# Shaping an antibody against a TlpA family reductase

The surface this antibody covers on its target, a TlpA family protein disulfide reductase from a Vulcanimicrobiota bacterium, centers on a loop bearing a tryptophan and the two prolines of the adjoining helix. On one side lies another helix, which presents a lysine. On the other lie a methionine-containing loop and a strand leading toward a glutamate.

Target sequence: MAKASSVLGVLCTALLAGCAHGSATQGASGTTQPQRAHAGSPAPGWTETSLPGPRLSSDSLRGKAVYLNFFATWCPPCNQEAPAIDALQREYGSRGLQVVGVDVLENAAKAQSFRDGHRLHYPVVVDTGVLRDAYDINGMPVHAFIDRGGILRKVVVGEMSPEAMRGNVEEILR

Starting antibody Fv: VH: EVQLVESGGGLIQPGGSLRLSCVVSGFTIRNYFLSWIRQAPGKGLEWVSVIDIGGNTYYADSVKGRFTISRDSSQNTLYLQMNSLRAEDTAVYYCARDYGPQRAWGQGTLVTVSS VL: DIQMTQSPSPLSASVGDRVTITCQASQDVLPALNWYQQKPGKAPKLLIHDADDLAAGVPSRFSGSGSGTDFTFTISSLQPEDIATYYCQQIYSSSATFGGGTKVEIK

Predicted starting complex, target first:
């Protein structure tokens, strides 16, 4: 008689604690991939430890244009850029811009040092790897520009001129 | 695994030119800051040049105008073109990856500038 | 360029001693400072990154502290294999300058 047991693992459903496309074994296997950043798509959601604290969530930023700046204290162009990025927060904040610094794989004390040393007027979040993985951060700085509808419009890898930063901020504010 | 391998060192007369190569593996070269660092015999470490992930280049004053750092991402290779060499350029030249919690160095290549 | 002043140089100590090396930057470099060990004929080895983070595989007797302009590197109990020259390097700026080095010797 047929060994037709395989035919019906087609639907991944929640009933077996996991789900797969086109029906796979529902047994113990339910792999969840982190939401990935893609230009033109909704930006990944996040909640992280923040300075000022204790926490900041992407949900709390709904309706704002968001500029994520991925940095570390040991990143020379990150240190070079910080004043220009802060100037954008100060100029465009009342028009709905929120800059968020993302300290990649550093502790809160180092994130605070960066914020204090550059006298930043925007929050810094302490990323333990969630945002790094979502944006596939392999080098720094990285700049992500998210419009008021939460759509990631552009990701720029490497040092940016103040003029280029401004142009991207103006795009996501429209 | 991350590896950096320098080559192209040798004996050259003052005023001559050499090109050093650093072939990397285990990472994508353009995603990191890459440096040349040198050490004269019996002396300390001296930063020479760096190329950042955006391709901007920076040089120590002692080599500015004579040395050129560059990279070829398709070959995963960093270069240092050294022109108008002087006796004081005699050193072991290291390439290094500068970012992240795991900084990596090559084993170095010796450049000797002597008449 | 940011000047890095390292002291003492040289340093003599006995096995088991606590060894302290300092590094002073001419301007605020945040915690953007690395410590390296170099043995004769070898490439430098990263021991401490970001002022106080121990690199993978580095023994816990090594430590670093500091932020801003004043940094300290400590060997809590000197071992014979720790005979080397130690360097600090600021990585705050693209011109990532080194300290002059501290040669550690056994007395």
């Amino acid at each position: 008689m047929a060994k037709a047991s395989s035919v019906l693992g087609v639907l991944c459903t929640a009933l077996l604690a996991g789900c797969a496309h086109g029906s796979a074994t529902q047994g113990a296997s339910g792999t969840t991939q982190p939401q990935r950043a893609h230009a033109g798509s909704p930006a990944p959601g996040w909640t992280e430890t923040s300075l000022p604290g204790p926490r900041l969530s992407s949900d709390s930023l709904r309706g704002k244009a968001v500029y994520l700046n991925f940095f570390a204290t040991w990143c020379p162009p990150c240190n070079q850029e910080a004043p220009a990025i802060d100037a954008l927060q100060r100029e465009y904040g009342s028009r709905g811009l929120q800059v968020v610094g993302v300290d990649v794989l550093e502790n809160a004390a180092k994130a605070q040092s960066f914020r204090d040393g550059h006298r930043l007027h925007y929050p810094v979040v302490v990323d333990t790897g969630v945002l790094r993985d979502a944006y596939d951060i392999n080098g720094m700085p990285v700049h992500a520009f998210i419009d008021r509808g939460g759509i990631l419009r552009k990701v720029v890898v490497g040092e940016m001129s103040p003029e280029a930063m401004r142009g991207n901020v103006e795009e996501i504010l429209r | 695994e991350v590896q950096l391998v320098e080559s192209g060192g040798g004996l050259i007369q003052p005023g001559g030119s050499l090109r050093l190569s650093c072939v990397v593996s285990g990472f994508t070269i353009r995603n990191y800051f890459l440096s040349w660092i040198r050490q004269a015999p019996g002396k300390g470490l001296e930063w020479v040049s760096v190329i950042d992930i955006g391709g901007n280049t920076y040089y120590a004053d002692s080599v500015k105008g004579r040395f050129t750092i560059s990279r070829d991402s398709s070959q995963n290779t960093l270069y240092l073109q050294m022109n108008s060499l002087r006796a004081e350029d005699t050193a072991v030249y290291y390439c290094a990856r500068d970012y992240g919690p795991q900084r990596a160095w090559g084993q170095g290549t010796l450049v000797t500038v002597s008449s | 360029d940011i000047q890095m002043t390292q002291s003492p140089s040289p340093l003599s100590a006995s096995v088991g001693d606590r060894v302290t090396i300092t590094c002073q930057a001419s301007q605020d470099v945040l915690p953007a400072l690395n410590w390296y060990q170099q043995k004769p004929g070898k490439a430098p080895k990263l021991l401490i990154h970001d002022a106080d983070d121990l690199a993978a595989g580095v023994p816990s007797r090594f430590s670093g502290s500091g932020s801003g302009t004043d940094f300290t590197f400590t060997i809590s109990s000197l071992q014979p294999e720790d005979i080397a020259t130690y360097y600090c390097q600021q990585i705050y700026s693209s011109s990532a300058t080194f300290g002059g080095g501290t040669k550690v010797e056994i007395k």

All structures and binding effects here are predictions from computer-built interfaces, not measurements. Antibody residues are marked HC (heavy chain) or LC (light chain), and unmarked residues belong to the target. Numbering runs sequentially along each chain. Each step is compared with the baseline, the best design up to that point.

## The proline pair and the neighboring strand

Step 1 puts tyrosine in place of LC Ser94, a CDR-L3 residue that only grazes Pro76. The modeled complex suggests that this substitution tightens binding, and it joins the baseline. The tyrosine rests against Pro76, Pro77 and Gln80 and hydrogen-bonds to Glu159. Aromatic rings pair well with prolines, and this one probably covers surface that serine cannot reach.

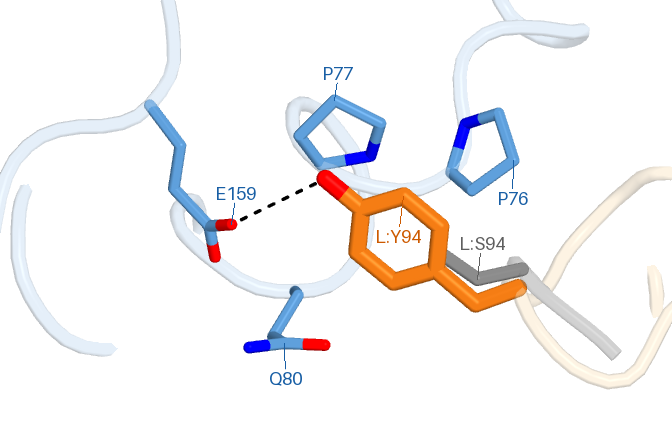
Tyrosine (orange) in place of LC Ser94 (gray), with target Pro76, Pro77, Gln80 and Glu159 in blue. Only one of the repeated predictions is pictured each time, with dashes for its possible hydrogen bonds; some don't hold up in repeat predictions, and the text doesn't count them.

Step 2 tries arginine in place of HC Gly54, which sits in CDR-H2 without a lasting target contact. The resulting antibody is predicted to bind about as tightly as the baseline, so glycine stays. Arginine hydrogen-bonds to the Val157 backbone and lies along Gly158 and Glu159, while HC Asn56 gains a hydrogen bond to Glu159. The cost of immobilizing a long side chain may cancel these additions.

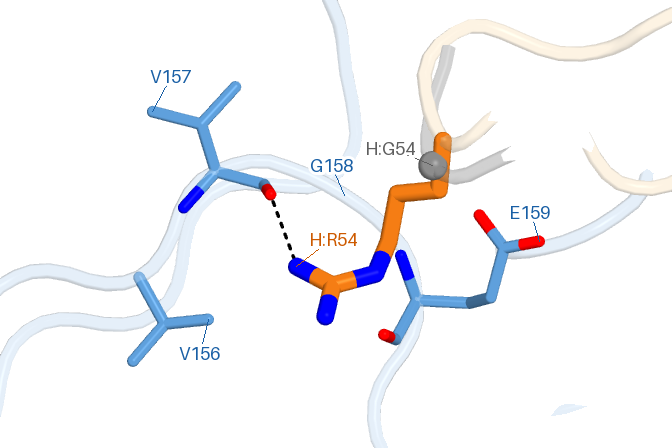
Arginine in place of HC Gly54, with target Val156, Val157, Gly158 and Glu159.

## Around the tryptophan loop

Step 3 places arginine at LC Tyr92 in CDR-L3. The tyrosine contacts Asn79 and His118, and its backbone hydrogen-bonds to Asn79. My read of the prediction is a probable large loss in affinity, and the substitution is dropped. The variant yields no reliable bound structure, so the importance of the lost ring can only be inferred.

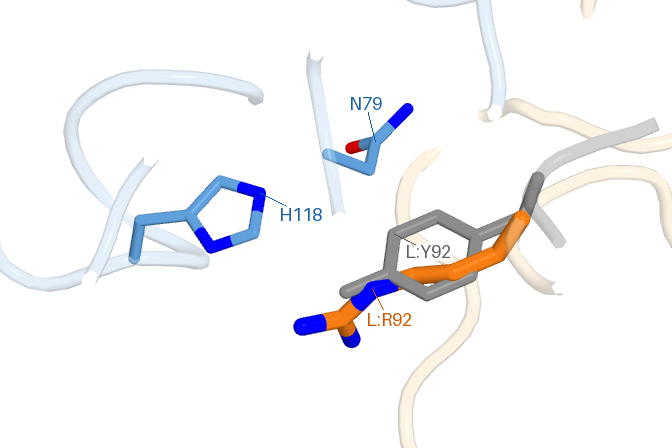
Arginine in place of LC Tyr92, with target Asn79 and His118.

Step 4 puts proline in place of LC Ala32, a CDR-L1 residue in light contact with Thr73 and Trp74. This variant's affinity is estimated to be far below the baseline's, and alanine stays. Its placement on the target is too uncertain to read contacts from. Proline restricts the backbone and removes an amide hydrogen, which may distort the loop.

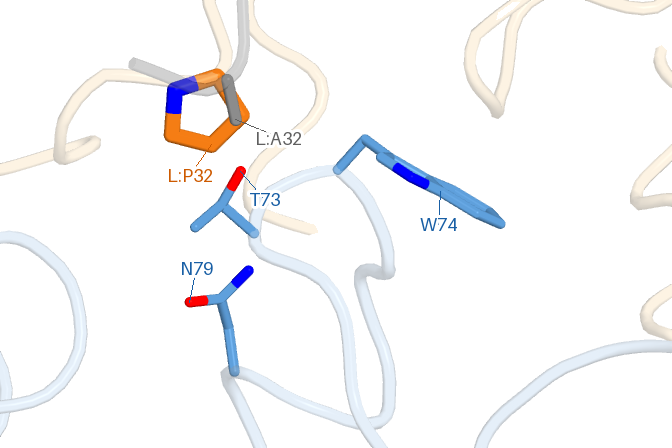
Proline in place of LC Ala32, with target Thr73, Trp74 and Asn79.

## The CDR3 loops over the central patch

Step 5 tries asparagine in place of LC Tyr94, which touches Pro76, Pro77 and Gln80 and bonds to Glu159. I'd call this a predicted loser for binding, and tyrosine remains. Asparagine keeps the hydrogen bond but gives up the packing, although HC Phe33 gains contact with Met140. The hydrogen bond alone seems insufficient.

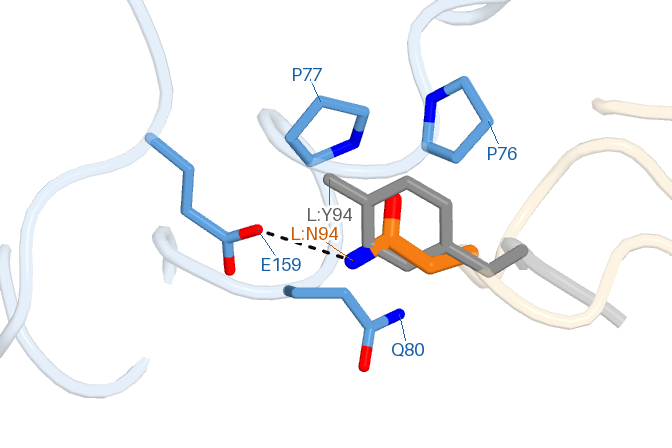
Asparagine in place of LC Tyr94, with target Pro76, Pro77, Gln80 and Glu159.

Step 6 puts glutamate in place of HC Gly100, which brushes Trp74 from CDR-H3. The modeled complex suggests essentially unchanged binding, so the baseline stands. Glutamate likewise only skims Trp74 and appears to find no partner for its charge. Elsewhere, HC Tyr99 shifts from Trp74 to Pro76, and HC Tyr58 loses a hydrogen bond to Glu159.

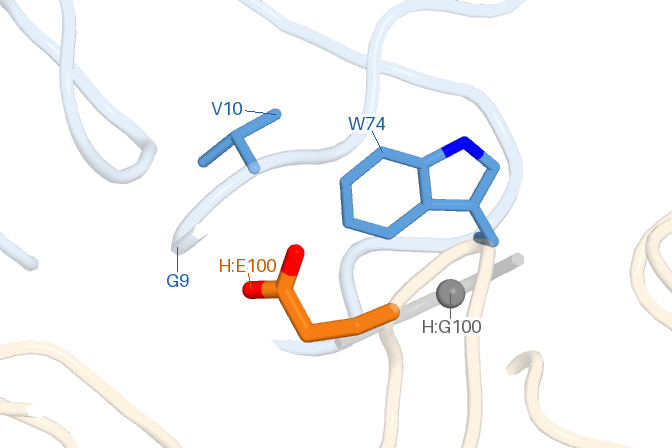
Glutamate in place of HC Gly100, with the old binder overlaid on the new pose beside target Gly9, Val10 and Trp74.

Step 7 evaluates leucine in place of LC Tyr94, whose side chain spans the prolines, Gln80 and Glu159. The result is predicted to be a looser binder than the baseline and is set aside. Leucine still covers both prolines but misses Gln80 and cannot hydrogen-bond to Glu159. Nonpolar contact with the prolines apparently supplies only part of what tyrosine offers.

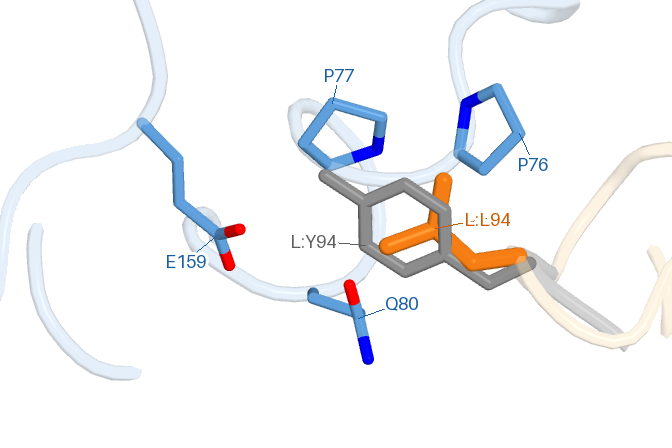
Leucine in place of LC Tyr94, with target Pro76, Pro77, Gln80 and Glu159.

Step 8 introduces lysine in place of LC Ser93, which has only a glancing contact with Pro76. Going by the model, this is probably a loss in affinity, and serine stays. Lysine touches Pro76 just as faintly, so the contacts do not explain the decline.

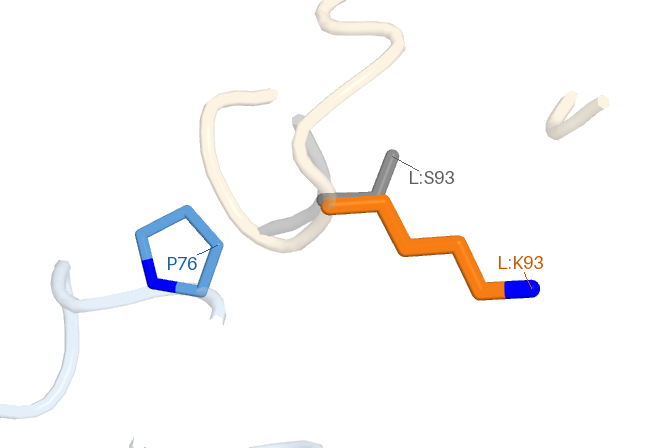
Lysine in place of LC Ser93, with the old binder overlaid on the new pose beside target Pro76.

Step 9 tries isoleucine in place of LC Tyr94, the partner of Pro76, Pro77, Gln80 and Glu159. The variant's estimated affinity is lower than the baseline's, so tyrosine is retained. Isoleucine reaches both prolines and Gln80 but lacks the hydrogen bond. New contacts from HC Phe33 to Met140 and LC Pro31 to Ser113 do not compensate. Taken with asparagine and leucine, this suggests that the site prefers a flat ring combined with a polar tip.

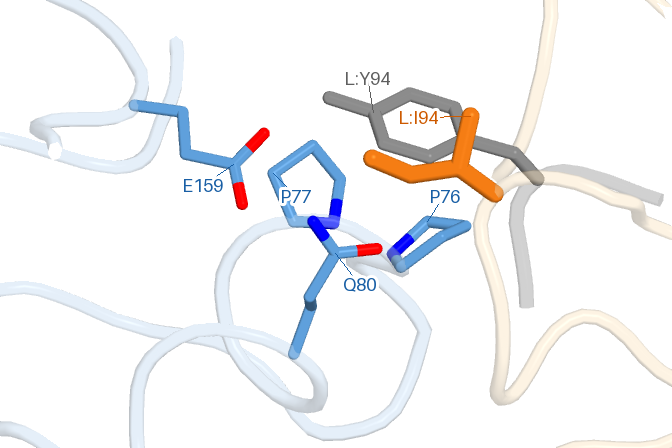
Isoleucine in place of LC Tyr94, with target Pro76, Pro77, Gln80 and Glu159.

## The CDR1 and CDR2 loops on either flank

Step 10 puts tyrosine in place of LC Pro31, which sits against Thr73 and the helix residue Lys110. I'd expect this to be a heavy loser for binding, and proline stays. Tyrosine contacts Lys110 and Ser113 but leaves Thr73, and LC Tyr92 loses its backbone hydrogen bond to Asn79. The compact, rigid proline may hold CDR-L1 in a shape that fits the target.

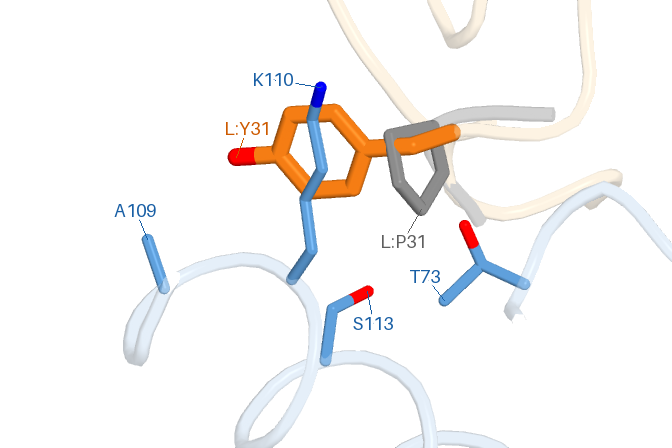
Tyrosine in place of LC Pro31, with target Thr73, Ala109, Lys110 and Ser113.

Step 11 combines arginine in place of HC Asn31 with tyrosine in place of HC Asp52. In the baseline, the CDR-H1 asparagine has no persistent contact, while the CDR-H2 aspartate lies near the similarly charged Glu159. The modeled complex suggests much tighter binding, and both substitutions enter the baseline.

Arginine meets Asn138, and tyrosine settles against Pro76 and Pro77. HC Phe33 gains Trp74 and Cys75, and the HC Gly54 backbone hydrogen-bonds to Glu159. In exchange, LC Pro31 leaves Lys110, and the hydrogen bonds from HC Tyr58 to Glu159 and LC Tyr92 to Asn79 disappear. Trading charge repulsion for ring packing is a plausible explanation, though this step alone cannot separate the substitutions.

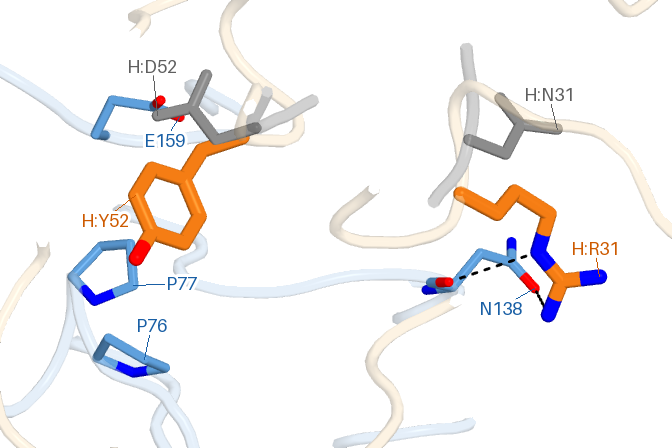
Tyrosine in place of HC Asp52 and arginine in place of HC Asn31, with target Pro76, Pro77, Asn138 and Glu159.

Step 12 evaluates valine in place of LC Asp50 in CDR-L2. The aspartate touches Trp74 and hydrogen-bonds through its backbone to Lys110, with the acidic Glu106 close by. The resulting antibody is a tighter predicted binder and becomes the baseline. Valine nestles against Trp74 and Lys110 without the hydrogen bond. It probably relieves repulsion from Glu106 while giving the tryptophan a nonpolar neighbor.

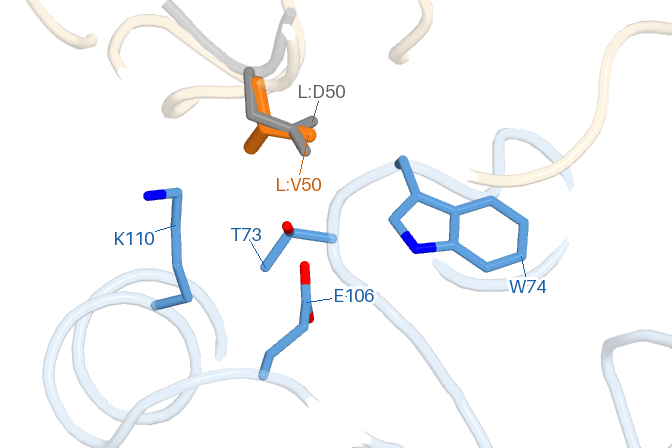
Valine in place of LC Asp50, with target Thr73, Trp74, Glu106 and Lys110.

Step 13 pairs histidine in place of HC Phe33 with lysine in place of LC Val50. The CDR-H1 phenylalanine contacts Trp74, Cys75, both prolines and Met140, and the valine contacts Trp74 and Lys110. I read the prediction as a probable steep loss in affinity, and neither substitution is kept.

Histidine retains packing only with Pro77 and hydrogen-bonds to the Met140 backbone. Lysine keeps valine's contacts, adding a salt bridge to Glu106 and a backbone hydrogen bond to Lys110. HC Tyr52 gains Glu159, but HC Ile53 leaves Met140 and LC Asp53 loses its salt bridge to Lys110. Lost nonpolar packing may outweigh the new polar bonds, although either substitution could be responsible.

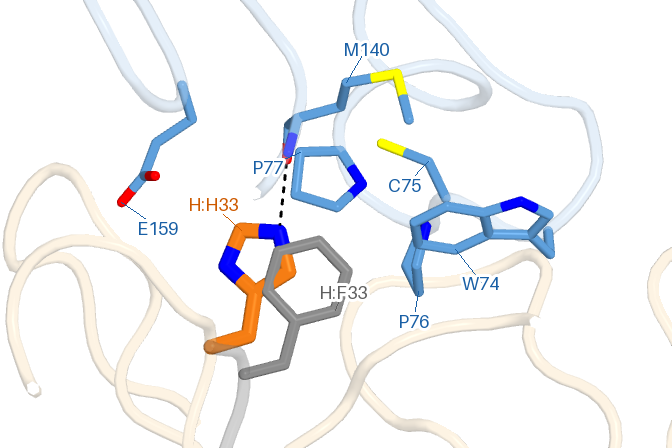
Histidine in place of HC Phe33, with target Trp74, Cys75, Pro76, Pro77, Met140 and Glu159.

Step 14 puts asparagine back in place of HC Arg31, which leans on Asn138. Affinity is estimated to be close to the baseline's, so arginine stays. Asparagine touches Asn138 as well. Because arginine appears dispensable, the gain in step 11 most likely comes from HC Tyr52.

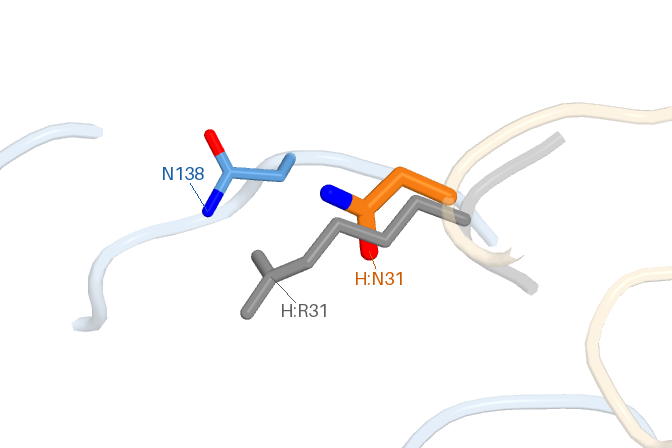
Asparagine in place of HC Arg31, with target Asn138.

## The interface as a whole

The best design carries LC Tyr94, LC Val50, HC Arg31 and HC Tyr52. It is predicted to bind far better than the starting antibody, and its interface is modeled with confidence.

Final antibody Fv: VH: EVQLVESGGGLIQPGGSLRLSCVVSGFTIRRYFLSWIRQAPGKGLEWVSVIYIGGNTYYADSVKGRFTISRDSSQNTLYLQMNSLRAEDTAVYYCARDYGPQRAWGQGTLVTVSS VL: DIQMTQSPSPLSASVGDRVTITCQASQDVLPALNWYQQKPGKAPKLLIHVADDLAAGVPSRFSGSGSGTDFTFTISSLQPEDIATYYCQQIYSYSATFGGGTKVEIK

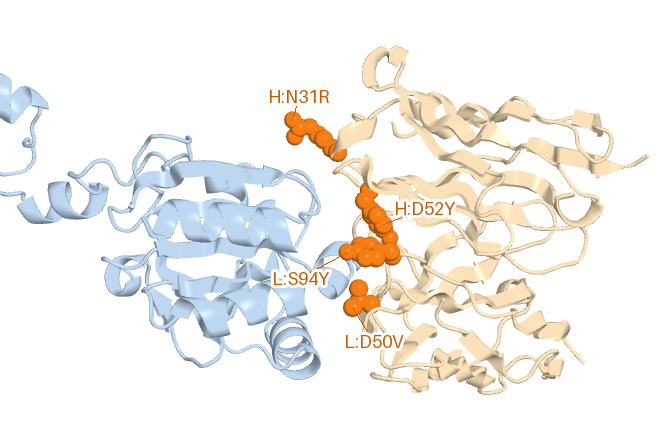
The final complex, with the target pale blue, the antibody pale orange and the side chains that differ from the start as orange spheres.

The predictions favor aromatic rings over the target's central patch: tyrosine at HC 52 against both prolines, tyrosine at LC 94 against Pro77 and Gln80, and probably phenylalanine at HC 33 reaching Trp74 and Met140. The hydrogen bond from LC Tyr94 to Glu159 is absent from the final model, so the ring may be its more durable contribution.

Toward the flanking helix, they favor tyrosine at LC 92 beside Asn79 and His118, and a small nonpolar residue at LC 50 beside Trp74. LC Asp52 and LC Asp53 form salt bridges with Lys110, and HC Ile53 covers Met140 and Val157 on the opposite flank, though these positions are untested.

The predictions disfavor acidic side chains facing Glu106 or Glu159, proline at LC 32, a bulky ring at LC 31, and long basic side chains at LC 92 or LC 93. Arginine at HC 31 or HC 54 brings no clear predicted benefit, so an added contact should not be mistaken for added affinity.